# Side-chain choices for a minibinder against a DUF4160 protein

This site on a bacterial DUF4160 domain-containing protein sets a hydrophobic stretch of strand beside a helix rich in lysine and arginine. A binder has to cover the nonpolar surface while accommodating the charges next to it.

Target sequence: MPTILNINGFRFVIWPSDHEPPHVHVFKGKGEAKVYIGSGEMAPSFVLIHDLTKREARQIWDIVAEHQNQLLNAWEGIHGNLDN

Starting design: KKKKKKKEEEEEERISVVVELVKKAWKLIKEEGLSDADIKELMTSAGEAVYEVLGDNEDLYDKVLKQLSGEESTLFNNFIIYYEEKVKEEEEEE

The 94-residue binder lays helix 4 across the target's F46, V47, L48 and I49 and on toward R58 and W61, while its helix 3 meets the target's T53, K54 and R55. Nothing here is measured in a lab: the structures are predictions, and each effect is judged by computation. Every variant is made from, and compared with, the best design so far, called the parent.

## L75F

Binder L75, in helix 4, has no stable contact with the target. With phenylalanine there, the modelled interface improves, and the variant becomes the parent. F75 makes no stable contact either, while binder T74 and N77 lose their packing on target L48 and F46, respectively. The contacts do not explain the gain.

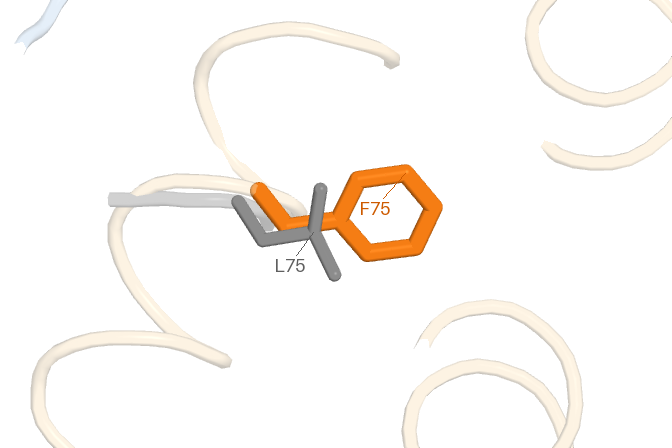
L75F, with the old side chain in gray and the new one in orange; target residues, blue in these close-ups, are too distant to appear. These views use one predicted model apiece and draw its polar contacts as dashes; the text counts only contacts that most of the models share.

## E85Q

Binder E85 forms a salt bridge with target R58 and rests on W61, close to the like charge of target D62. The neutral amide is expected to reduce affinity and is not kept. Q85 stays on W61 but offers R58 only a hydrogen bond. The salt bridge is probably worth more than relief from the nearby repulsion.

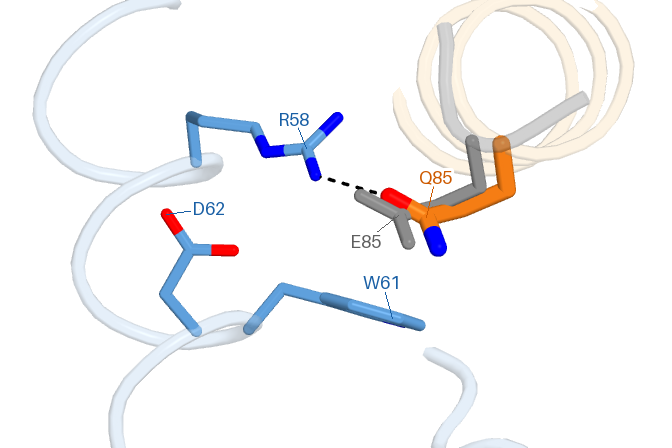
E85Q with target R58, W61 and D62.

## I81M

Binder I81 lies against target R58 and W61. Methionine leaves the modelled interface about the same, so isoleucine stays. M81 keeps both contacts and reaches target A57, while binder N77 trades A57 for F46. A flexible nonpolar chain seems to do the same job as a branched one.

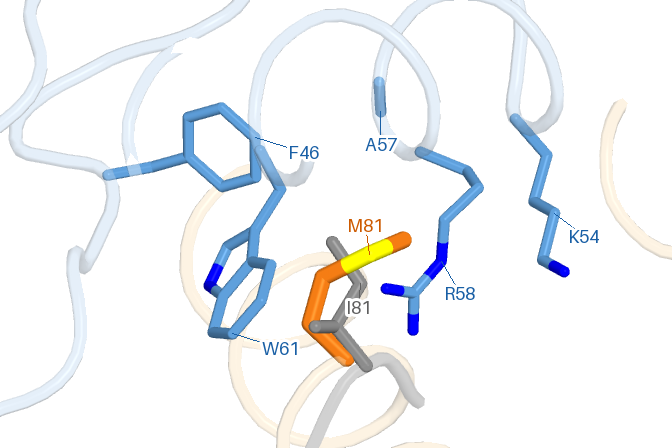
I81M with target F46, K54, A57, R58 and W61.

## T74V and N77I

Binder T74 touches target F46 and V47 and hydrogen-bonds to the I49 backbone, and binder N77 sits against I49 and A57. Together the mutations are expected to enhance affinity, and both join the parent.

V74 gives up the hydrogen bond but packs along the whole strand from F46 to I49. I77 adds target F46 and K54 to its contacts. Matching nonpolar side chains to this hydrophobic surface is the likely benefit, though neither mutation can be credited alone.

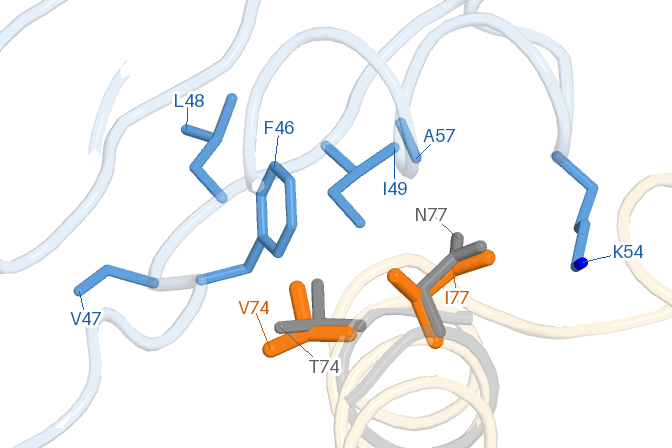
T74V and N77I with target F46, V47, L48, I49, K54 and A57.

## N78W

Binder N78 packs against target F46 and hydrogen-bonds to its backbone. The modelled interface deteriorates with tryptophan, and the parent stands. W78 finds no lasting contact, and binder I81 loses touch with F46 too. A small amide apparently suits this strand's exposed backbone in a way that a large ring cannot.

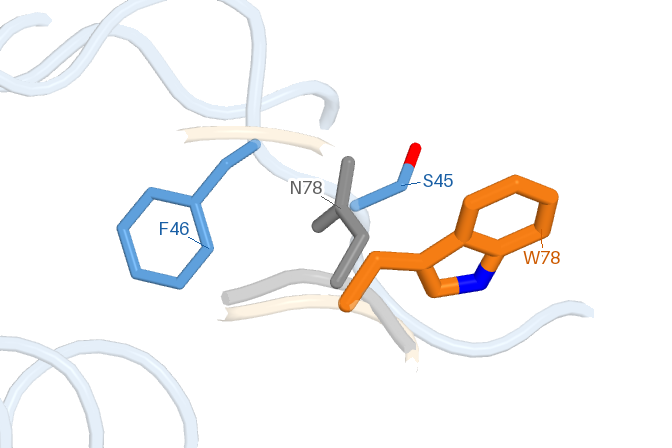
N78W with target S45 and F46.

## I81Y

In the current parent, binder I81 contacts target F46, R58 and W61. Tyrosine is expected to reduce affinity sharply and is dropped. Y81 retains those partners, adds A57 and hydrogen-bonds to the backbone of target K54 and R58. The extra contacts do not account for the loss, but since methionine is tolerated, a rigid ring with a polar tip may fit this space poorly.

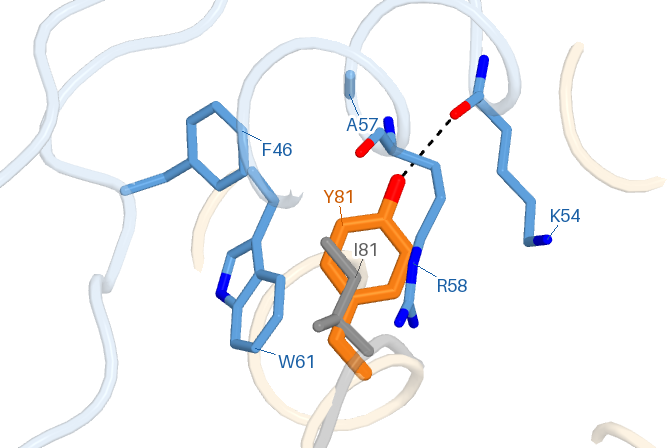
I81Y with target F46, K54, A57, R58 and W61.

## K40L

Binder K40, in helix 2, makes no regular contact with the target. The modelled interface is essentially unchanged by leucine, which is not adopted. L40 also stays clear of the target, consistent with a position outside the interface.

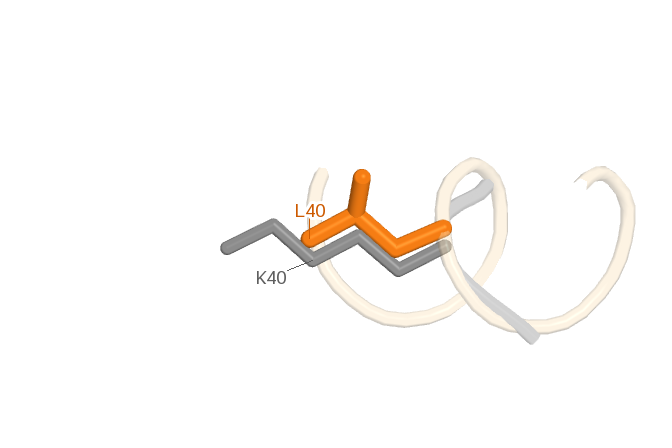
K40L, with no target residue near enough to draw.

## E58D

Binder E58, in helix 3, now forms a salt bridge with target K54. Shortening it to aspartate makes little difference to predicted affinity, and the parent keeps glutamate. D58 forms the same bridge, probably because the flexible lysine can meet either acid.

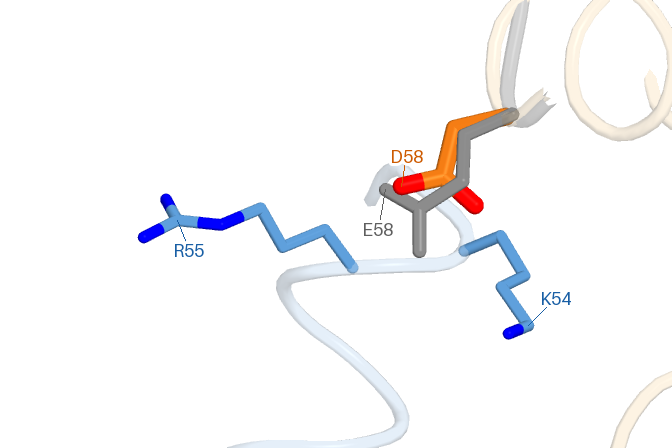
E58D with target K54 and R55.

## S73I and I77Y

Binder S73 only grazes target I49, whereas binder I77 nestles among F46, I49, K54 and A57. With both replaced, the modelled interface deteriorates severely, and neither mutation is retained.

I73 still just brushes I49. Y77 adds packing on target T53 and hydrogen bonds to the backbone of L52, T53 and K54. Meanwhile, binder D62, L65 and V74 lose their packing on target T53, K54 and I49, respectively. The tyrosine may wedge its neighbors away, although a cost from I73 cannot be excluded.

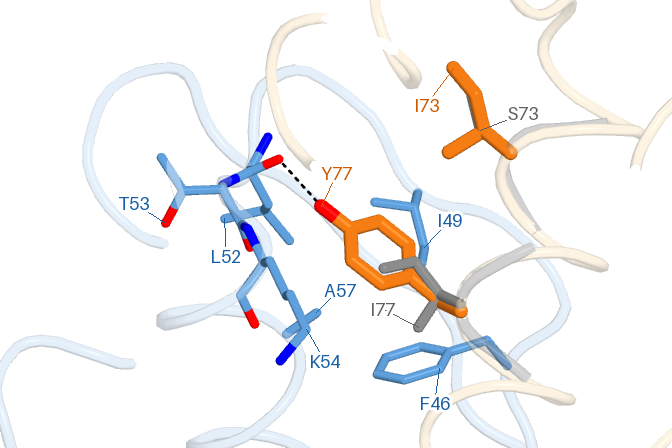
S73I and I77Y with target F46, I49, L52, T53, K54 and A57.

## I81E

This mutation puts an acid where binder I81 meets target F46, R58 and W61. A large reduction in affinity is predicted, so isoleucine remains. E81 still touches R58 and W61, but it loses F46 and forms no salt bridge with the arginine. The likely cost is an unpaired charge on a surface that favors nonpolar packing.

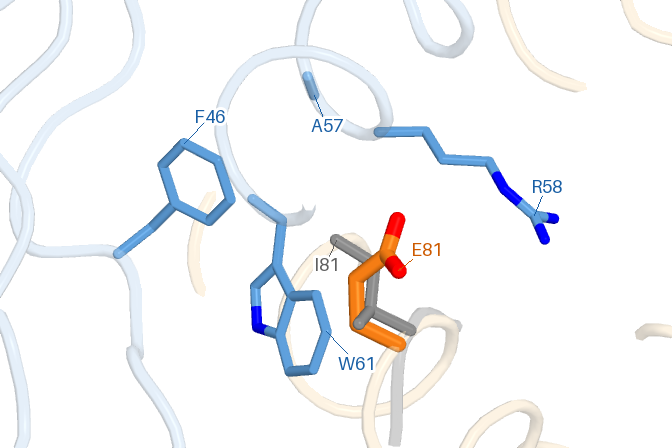
I81E with target F46, A57, R58 and W61.

## Y61W and L65N

Binder Y61 and L65, both in helix 3, lean on target K54. The double mutation is expected to reduce affinity and is set aside. The binder's new tryptophan touches target T53 and K54, and binder Y51 gains a hydrogen bond to K54. However, N65 has no stable contact, and binder V74 loses target I49. Removing leucine from the lysine's hydrocarbon stem is a plausible cause, but the two mutations are not tested separately.

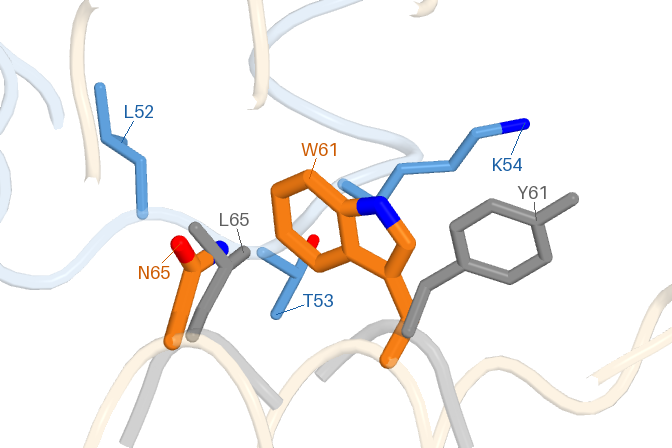
Y61W and L65N with target L52, T53 and K54.

## Y61Q and V74S

Binder Y61 rests on target K54, and binder V74 covers the strand from F46 to I49. The modelled interface deteriorates, leaving the parent in place. Q61 and S74 keep the same partners, and new hydrogen bonds link S74 to the target's V47 backbone and the binder's G70 backbone to that of target I49. Both replacements are smaller and more polar, so lost hydrophobic burial at either position may outweigh those bonds.

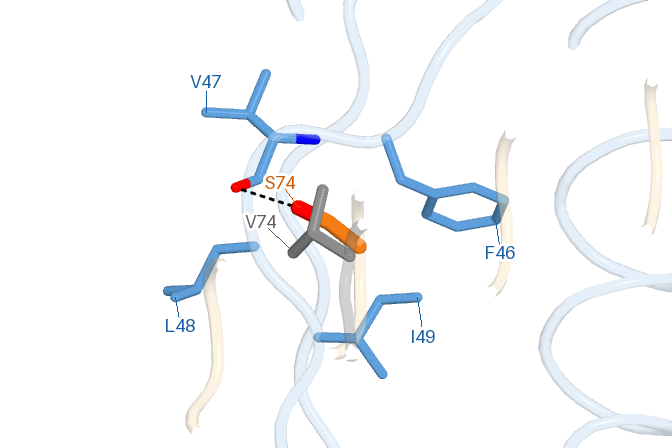
V74S with target F46, V47, L48 and I49.

## S73F

Binder S73 makes only glancing contact with target I49. Phenylalanine is expected to reduce affinity and is not carried forward. F73 does pack on I49, and binder E58 and N78 gain packing on target K54 and S45, respectively, but binder D62 no longer packs on T53. The same contact disappears in the variant containing S73I, which suggests that bulk here may disturb how helix 3 sits.

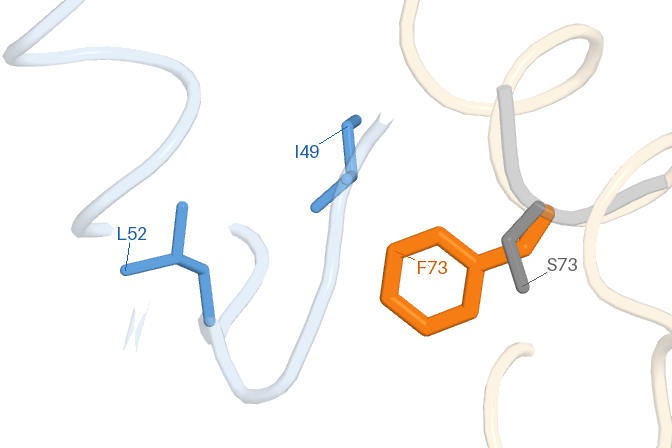
S73F with target I49 and L52.

## E58D and I77L

Binder E58 pairs with target K54, and binder I77 contacts F46, I49, K54 and A57. The modelled interface holds about level, and the parent is unchanged. D58 bridges to both K54 and R55 of the target, while L77 keeps every contact except F46. As E58D alone is neutral, leucine appears to be an acceptable aliphatic substitute.

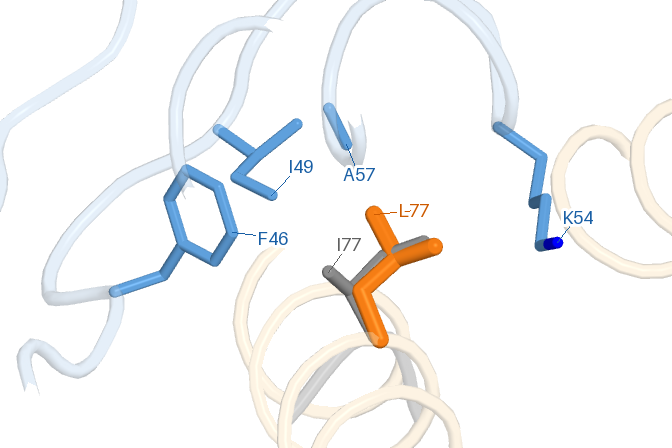
I77L with target F46, I49, K54 and A57.

## E94Q

Binder E94, the C-terminal loop residue, has no persistent target contact. The modelled interface improves with glutamine, making this variant the new parent. Q94 has no such contact either. The mutation removes a negative charge from an acidic tail, but the contacts offer no explanation for the gain.

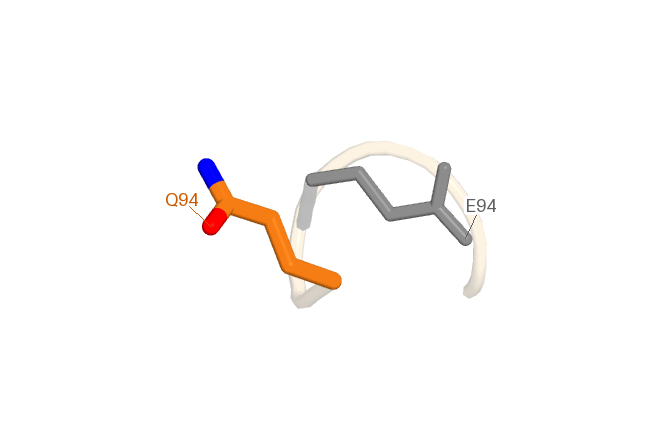
E94Q, with no target residue near enough to draw.

## K86Y

Binder K86, in helix 4, does not reliably touch the target. Tyrosine is expected to reduce affinity, so lysine stays. Y86 reaches target A43, binder E85 gains packing on target R58, and binder K88 no longer sits near that arginine's like charge. These changes look favorable and leave the loss unexplained.

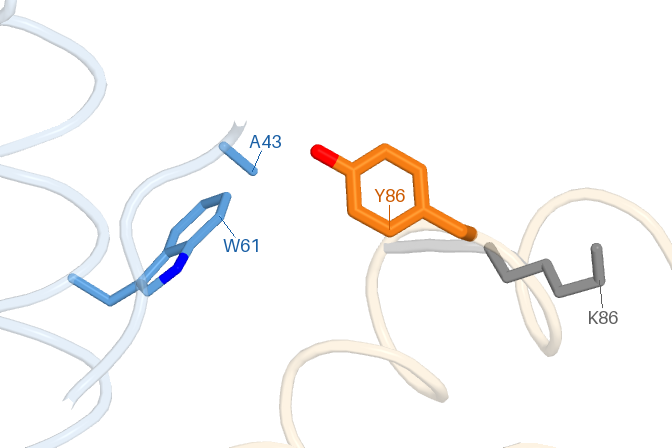
K86Y with target A43 and W61.

## What this target wants from a binder

The best design carries T74V, L75F, N77I and E94Q. Its modelled interface is much improved over the start and is predicted with confidence.

Final design: KKKKKKKEEEEEERISVVVELVKKAWKLIKEEGLSDADIKELMTSAGEAVYEVLGDNEDLYDKVLKQLSGEESVFFINFIIYYEEKVKEEEEEQ

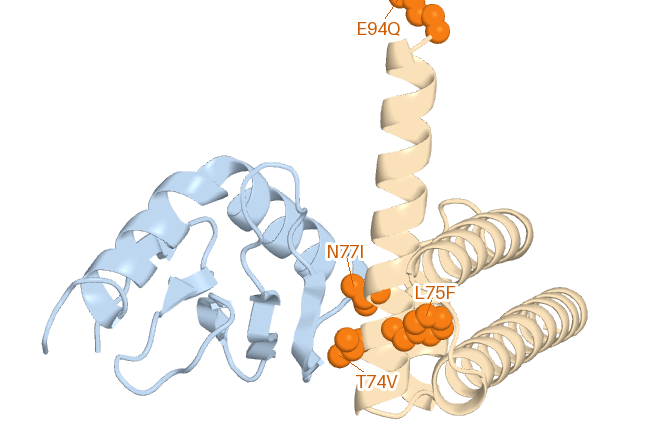
The final complex, with the target in pale blue, the binder in pale orange and side chains that differ from the start as orange spheres.

The predictions favor medium-sized nonpolar side chains along binder helix 4. These are valine at 74 against the target strand, isoleucine or leucine at 77 between target I49 and A57, and isoleucine or methionine at 81 against target R58 and W61. Between them, binder N78 supplies a hydrogen bond to the target's F46 backbone.

Around this core, the predictions favor an acid at binder 85 for target R58, and either acid serves at binder 58. Binder E84 bridges target K54 and R58, and binder D62 hydrogen-bonds to the K54 backbone, though neither is varied. Binder Y61 and L65 cover target K54, and both double mutants that alter this cover fare worse. Binder F75 and Q94 are favored for reasons the contacts do not reveal.

The predictions disfavor a charge at binder 81 and aromatic rings at 73, 78, 81, 86 and probably 77. Extra contacts or hydrogen bonds alone are a poor guide here, since several variants gain them and are still expected to bind more weakly.